# Mutating a minibinder against a clostridial Spo0A homolog

The surface this binder covered was the side of a target helix, together with a neighbouring loop and the start of another helix. It was largely hydrophobic, with polar and acidic groups around the rim. The target was a Stage 0 sporulation protein A homolog from Clostridia, possibly a single domain of it, and the binder was a 69-residue minibinder.

Target sequence: MSGKKKVLVVDDQYGIRTLLTLALEKHDIKEAVNGQQAIELAKSWEPHLIIIDMKMPILNGLDTISSLKEMKLKSKILLMTAYEDDLEYDKTYIAGLISKPFDLDKLILLVDDILLKNPNT

Starting binder: MSLKEELIKAIKQFFPDPEDYEFIESMSEQSQKTLLRFIVNNPDELRKRGLSDEEIAKIKKEAKKVLKQ

Computed backbone of the complex, before any changes:
């Protein structure tokens, strides 16, 4: 049987969260609207993958990622960003990156690749 | 009306908040078709987000017309 994975979607825009939830509905999805909610859910729910938007109010994506890294969670990170080539981020910590506006089919394939290829590392 | 305009119109029935229109319109036609298919094929998710069975049926009927092109 194909196994559901736990995916946390972090974006302040309702339409983006809804689009991702619909596109990834074969998995178990929870949503967070900011970095603080994301950190709380990451602790309590321990998702396999966190898809996180770079630009958010209150706690931005990079600050959220830094906090998650300090917590030593095994969750993989997919970063969504409108800023493609000028980002400074730890490439060894981020499992993938996708630019907005994104190709929905490419997103689905990237998520599946991240979740299926390295389940225990 | 062009195919892309029809796709956008159909998708907006599910995304009534104008704040979401810019990203819907910026999507490629292929991504718009993919999103519309996910909307049609996930009635339980539509119910969770507050749509009535009547609204879901209307969206599915319109989507089938557009996707048959």
């Amino acid at each position: 049987m194909s196994g559901k994975k736990k995916v946390l979607v972090v974006d302040d825009q309702y339409g983006i969260r809804t689009l991702l939830t619909l596109a990834l509905e074969k998995h178990d999805i929870k949503e967070a609207v900011n970095g603080q909610q994301a950190i709380e859910l990451a602790k309590s729910w321990e998702p396999h993958l966190i898809i996180i938007d770079m630009k958010m109010p209150i706690l931005n994506g990079l600050d959220t990622i830094s906090s998650l890294k300090e917590m030593k969670l095994k969750s993989k990170i997919l970063l969504m960003t409108a800023y493609e080539d000028d980002l400074e981020y730890d490439k060894t910590y981020i499992a993938g990156l996708i630019s907005k506006p994104f190709d929905l089919d490419k997103l689905i394939l990237l998520v599946d690749d991240i979740l299926l290829k390295n389940p225990n590392t | 009306m062009s195919l892309k305009e029809e796709l956008i119109k159909a998708i907006k029935q599910f995304f009534p908040d104008p704040e979401d229109y810019e990203f819907i319109e910026s999507m490629s036609e292929q991504s718009q078709k993919t999103l519309l298919r996910f909307i049609v094929n996930n009635p339980d998710e539509l119910r969770k987000r507050g749509l009535s069975d009547e609204e879901i049926a209307k969206i599915k009927k319109e989507a089938k017309k557009v996707l048959k092109q």

On the target, the main helix displayed Y14, G15, T18, L19, L22 and A23. E25 and E31 lay at the edge, while P101 through I108 formed the adjoining patch. Nothing was measured in a lab: all structures and outcomes were computed. A script chose the mutations, which always refer to the binder, and applied them to the running best.

Design 1. F38L/E45T versus the starting binder: predicted to be better. In the binder's third helix, F38 had touched target L22, A23, L104 and I108, whereas the smaller leucine kept to L22 and A23. In the fourth helix, threonine preserved the glutamate's contact with target L22 and added T21. Removing a charge beside a hydrophobic patch may have helped, but this design alone could not separate the mutations. Both were carried forward.

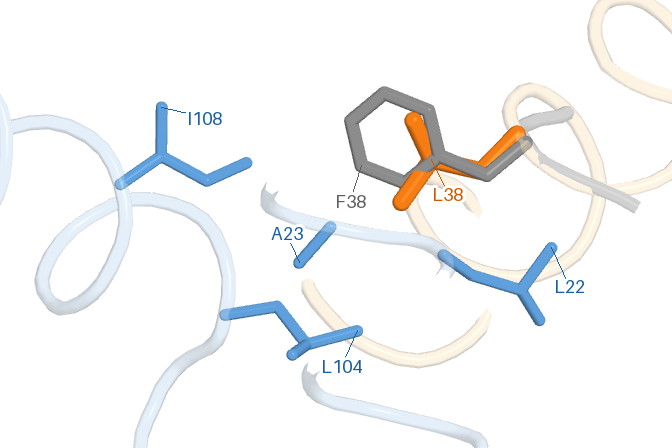
F38L beside target L22, A23, L104 and I108, with the old side chain in gray, the new one in orange and target residues in blue. Throughout, dashed lines are the polar contacts of just the one model drawn; the discussion ignores those that don't recur across predictions.

Design 2. For T34W/L38N/R49Q, predicted binding was much weaker. No reliable bound arrangement emerged, so only the old contacts offered clues. Binder T34 had hydrogen-bonded to target D105, L38 had rested on L22 and A23, and R49 had bonded to T18 and formed a salt bridge with E31. Added bulk, a polar amide on a greasy surface or the lost charge could each have been responsible. The mutations were dropped.

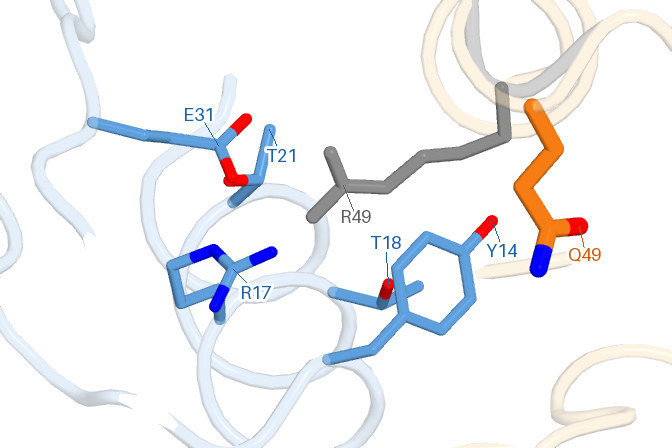
R49Q, overlaid on the earlier design's pose, with target Y14, R17, T18, T21 and E31.

Design 3. The binder with L38F was expected to bind less tightly than the running best. Restoring phenylalanine kept target L22 and A23 and regained I108, so the loss came despite a wider reach. The ring may have been too bulky or rigid to let the surrounding surfaces settle together. Leucine stayed, and this reversal suggested it had contributed to the gain in design 1.

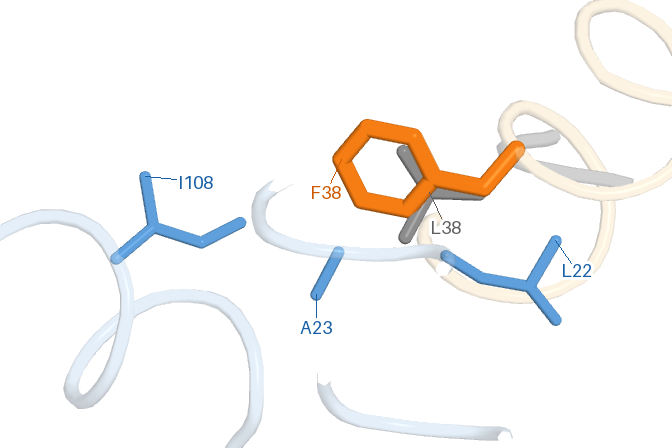
L38F with target L22, A23 and I108.

Design 4. D20E/R49Y against the running best: worse, by prediction. In the binder's second helix, glutamate kept the aspartate's hydrogen bond to the backbone of target G15 and added one to Y14. In the fourth, tyrosine still lay against target Y14 and T18, but lacked the arginine's hydrogen bonds to R17 and T18 and its salt bridge to E31. Binder T45 also slipped off target T21. The arginine's lost bonds seemed the likelier cause, and neither mutation was kept.

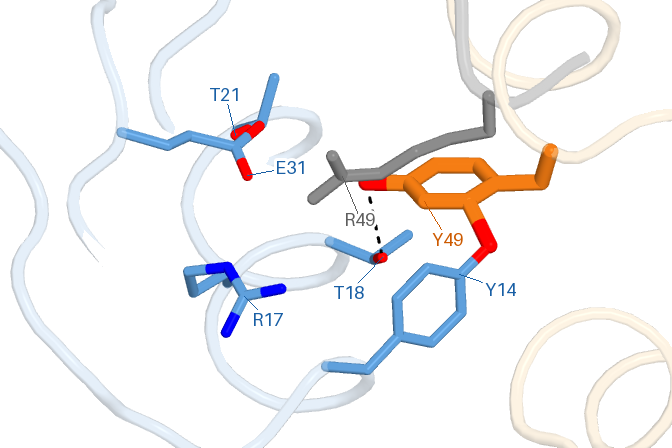
R49Y among target Y14, R17, T18, T21 and E31.

Design 5. With E19K/T45Q, computed binding held roughly steady. Binder E19, in the second helix, had hydrogen-bonded to target Q13, which lysine only grazed. Glutamine at 45 retained target T21 and L22 and extended to E25, while binder R49 gained a hydrogen bond to T21. Either these edge positions were tolerant or small effects cancelled. The running best was unchanged.

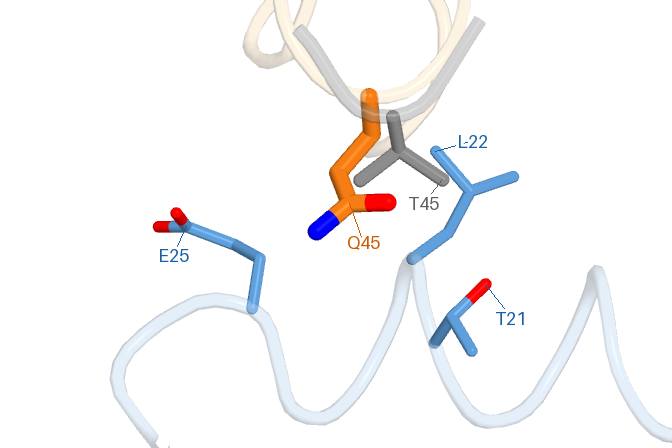
T45Q next to target T21, L22 and E25.

Design 6. The F14M/F15L binder was predicted to hold the target more tightly than the running best. Methionine, in the binder's first helix, covered target T18 and L22 as phenylalanine had. In the following loop, leucine kept target G15 and T18 but exchanged L19 for Y14. Binder L46 also came against target L22, while R49 lost its bond to the R17 backbone. Slimmer side chains may have nestled better against the helix, though neither could be credited alone. Both were carried forward.

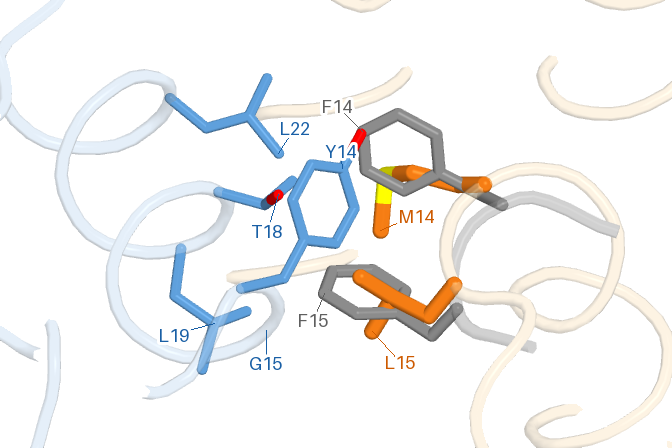
F14M and F15L against target Y14, G15, T18, L19 and L22.

Design 7. L15V/L46E compared with the running best: far worse in the prediction. The complex could not be modelled with confidence. Valine may have been too short to span target Y14, G15 and T18 as binder L15 did. Glutamate, in the fourth helix, put a charge where leucine had met target L22. Either could have disrupted the fit, and both were discarded.

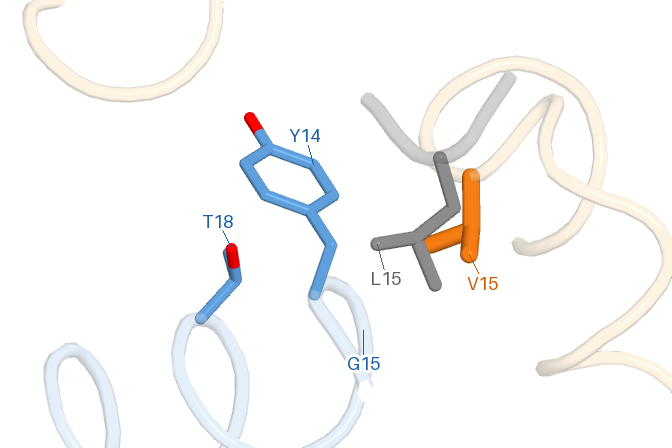
L15V with target Y14, G15 and T18.

Design 8. For L15I/S26N, modelled binding was about the same. Isoleucine stayed on target G15 and T18, trading Y14 for L19. In the second helix, asparagine gave up the serine's contact with target P101. Elsewhere, binder D20 and S28 gained hydrogen bonds to target Q13 and D103, respectively, and F23 left K100. Position 15 apparently accepted another hydrophobic side chain of the same size, but the running best stood.

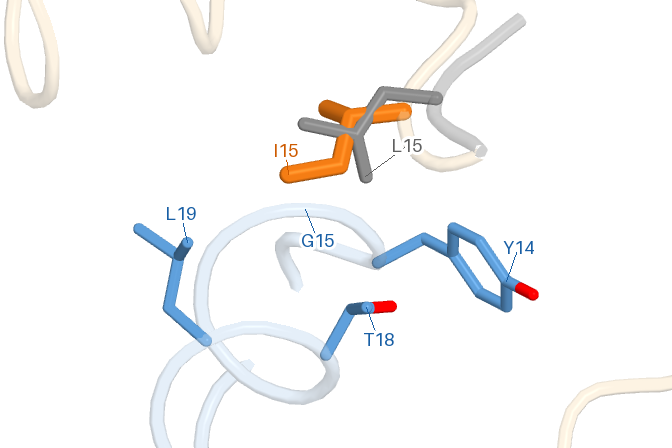
L15I with target Y14, G15, T18 and L19.

Design 9. The binder carrying R49Y alone was expected to bind far more weakly than the running best. Tyrosine again lay on target Y14 and T18, without the hydrogen bond to T18 or the salt bridge to E31. Binder T45 lost target T21, and F23 lost K100. Even escaping the like charge of target R17 did not compensate. Packing alone seemed insufficient here, so arginine stayed.

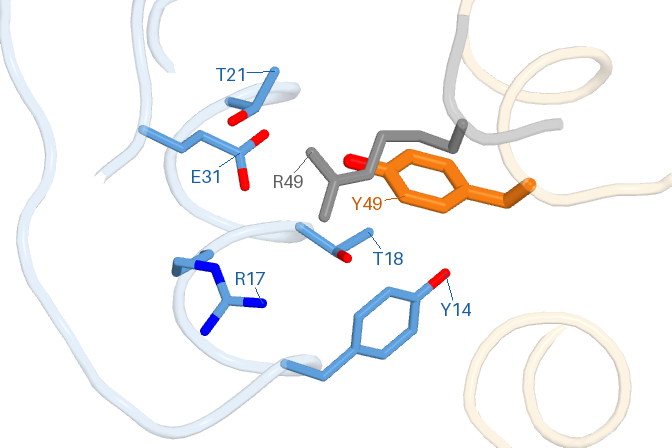
R49Y with target Y14, R17, T18, T21 and E31.

Design 10. M14F/S31N/D44N versus the running best: computed to be better. Phenylalanine returned to position 14, still on target T18 and L22. In the third helix, S31 had hydrogen-bonded to the backbone of target L104; asparagine bonded to the backbones of both F102 and L104, as suits an amide that can donate and accept. D44, at the start of the fourth helix, had made no lasting contact, but N44 met target E25 and bonded to it through its own backbone, perhaps because charge repulsion was gone. Binder M27 and I39 picked up target L19 and L22, respectively, while F23 left K100 through F102. All three mutations were kept, their individual shares unknown.

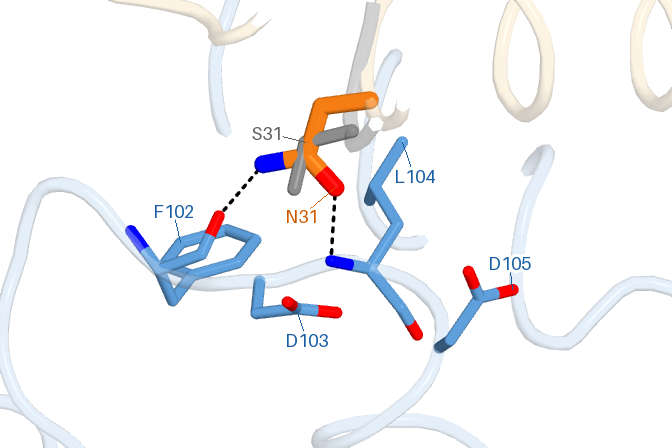
S31N beside target F102, D103, L104 and D105.

Design 11. For M27I, predicted binding fell sharply. From the loop after the binder's second helix, methionine had reached target L19, whereas isoleucine made no consistent contact. Binder I24 moved onto L19 and F23 onto F102, but L15, D20 and I39 lost target T18, Y14 and L22, respectively. A shorter side chain branched near the backbone probably lacked the reach and shifted the wider fit. Methionine stayed.

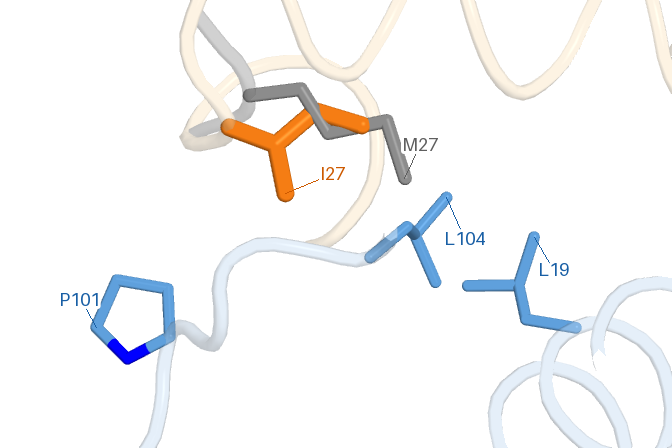
M27I near target L19, P101 and L104.

Design 12. The F14I/L38M/L46Q binder was predicted to bind much less tightly than the running best. Its placement on the target was too uncertain to read. All three binder positions had bordered target L22: F14 also covered T18, L38 also covered A23, and L46 only brushed it. Reshaping that hydrophobic cluster while adding a polar group may have been too much, but no single cause could be identified. None was kept.

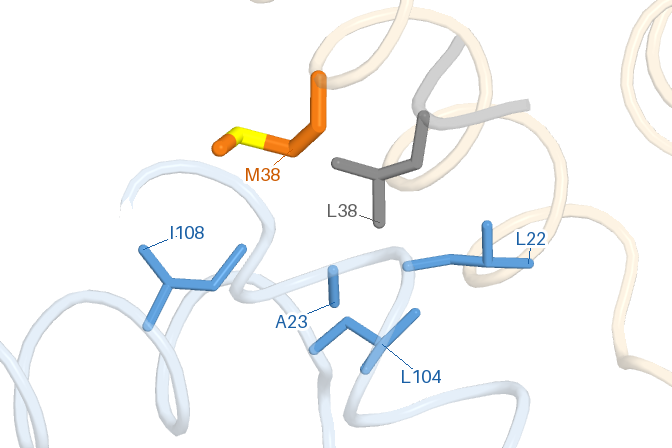
L38M with target L22, A23, L104 and I108.

Design 13. N31W/N44R/R49V against the running best: predicted to be far worse. No trustworthy complex was obtained. Tryptophan replaced the compact amide bonded to the target's F102 and L104 backbones, and valine could not reproduce the salt bridge to target E31. Arginine at 44 might have complemented target E25, but any benefit was impossible to see. The design was set aside.

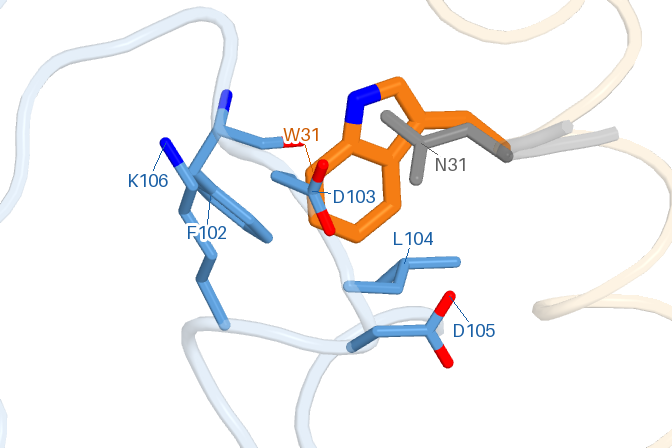
N31W, overlaid on the earlier design's pose, with target F102 through K106.

Design 14. With L15M/L38F/R49G, computed binding was far lower. The new contacts could not be established. Methionine replaced the leucine on target Y14, G15 and T18, phenylalanine repeated the unfavorable change from design 3, and glycine removed the side chain that reached target E31. Those last two were plausible causes, leaving methionine's effect unknown. The running best remained.

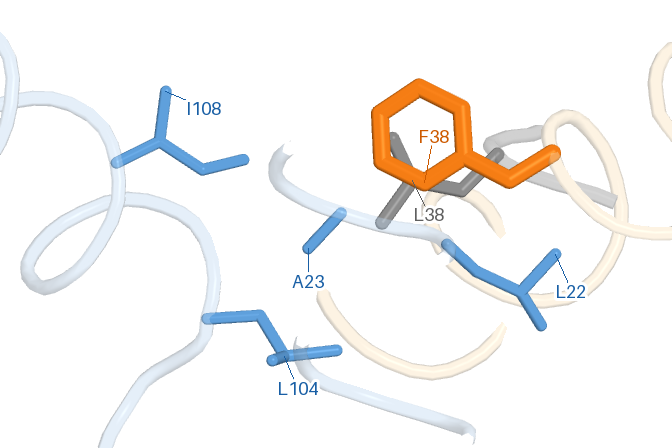
L38F against target L22, A23, L104 and I108.

Design 15. The binder with D20Q was expected to bind much more weakly than the running best. Aspartate had sat against target Y14 and G15. Glutamine kept only Y14, and binder L15 lost target T18. The first turn of a helix exposes backbone NH groups and tends to welcome negative charge, so a short acid may have suited this spot. Length and charge changed together, leaving either as a possible cause. Aspartate stayed.

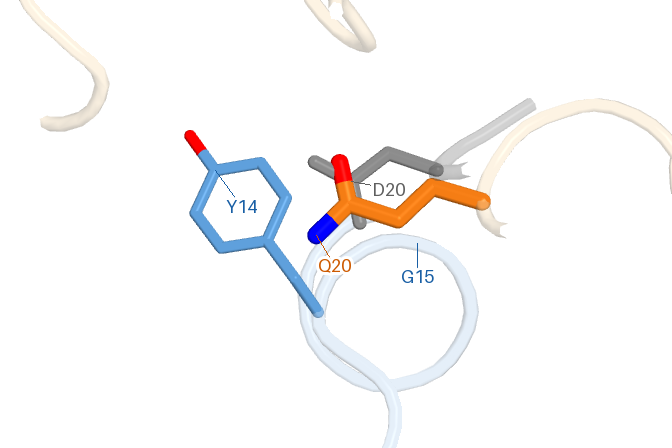
D20Q beside target Y14 and G15.

Design 16. N42S versus the running best: better, as modelled. In the loop between the binder's third and fourth helices, asparagine had touched only target E25. Serine kept that contact, settled against L22 and hydrogen-bonded to its backbone, although binder L38 lost touch with L22. The short hydroxyl side chain probably fitted closer to the end of the target helix, where backbone carbonyls are available. The mutation was carried forward.

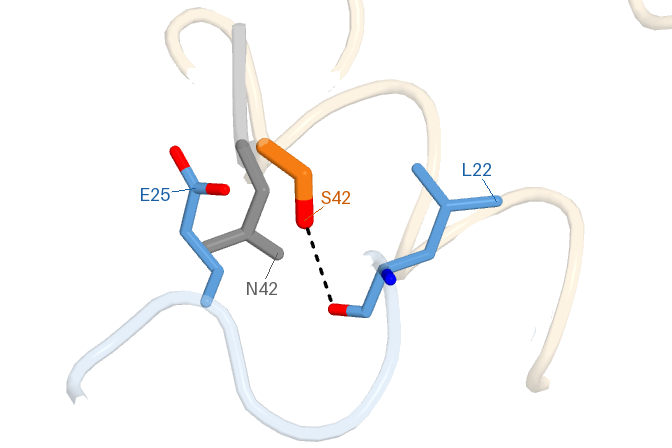
N42S with target L22 and E25.

Design 17. For K68A, predicted binding was essentially unchanged. Neither lysine nor alanine, in the binder's last helix, made a persistent contact with the target, which fitted the neutral result. Binder M27 gained a contact with target L104, with no evident benefit. The mutation was not kept.

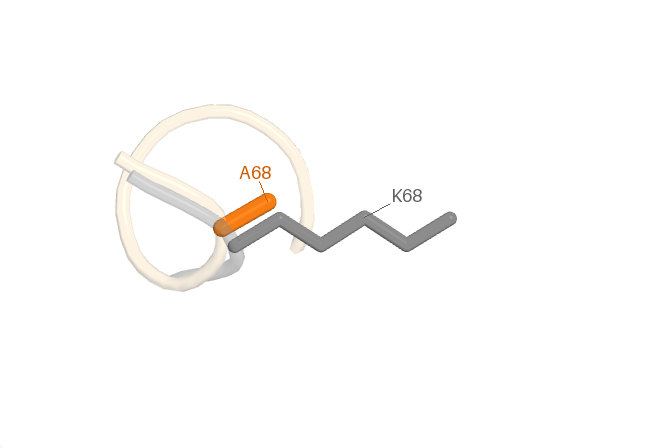
K68A, with no target residue near enough to be drawn.

The overall best was design 16, which differed from the start by F15L/S31N/F38L/N42S/D44N/E45T. It was predicted to bind far better than the starting binder, with a confidently modelled interface.

Final binder: MSLKEELIKAIKQFLPDPEDYEFIESMSEQNQKTLLRLIVNSPNTLRKRGLSDEEIAKIKKEAKKVLKQ

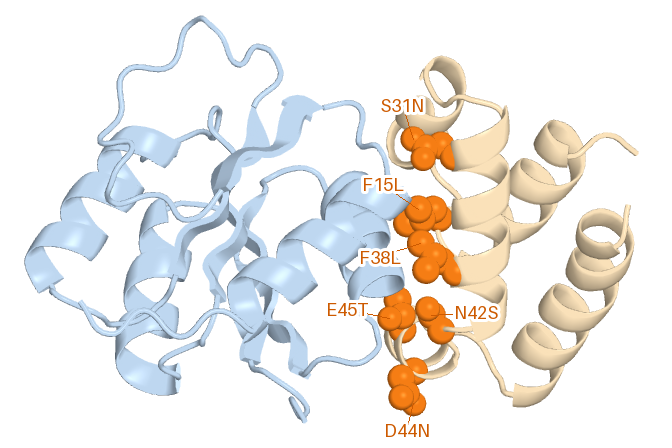
The final complex, with the target in pale blue, the binder in pale orange and side chains that differ from the start as orange spheres.

For this target, the predictions favored a well-fitted hydrophobic centre. Binder F14, L15, F23, M27, L35, L38 and I39 covered the main helix from target Y14 to A23, reaching across to L104 and I108. Leucine was preferred over phenylalanine at 38, and methionine over isoleucine at 27. Position 15 appeared to suit leucine or isoleucine. F23, L35 and I39 were never varied, so their roles rested on contacts alone.

Around that centre, the predictions favored specific polar partners: arginine at 49 for target T18 and E31, aspartate at 20 beside Y14 and G15, and serine at 42 for the L22 backbone. With less direct evidence, they also supported asparagine at 31 for the F102 and L104 backbones, threonine at 34 for D105, and neutral polar residues at 44 and 45 near E25. The clearest things to avoid were replacing R49, swapping D20 for glutamine, trading M27 for a shorter branched residue and putting a ring at 38. Polar or charged replacements in the cluster around target L22 also looked risky, though they were only tried alongside other mutations.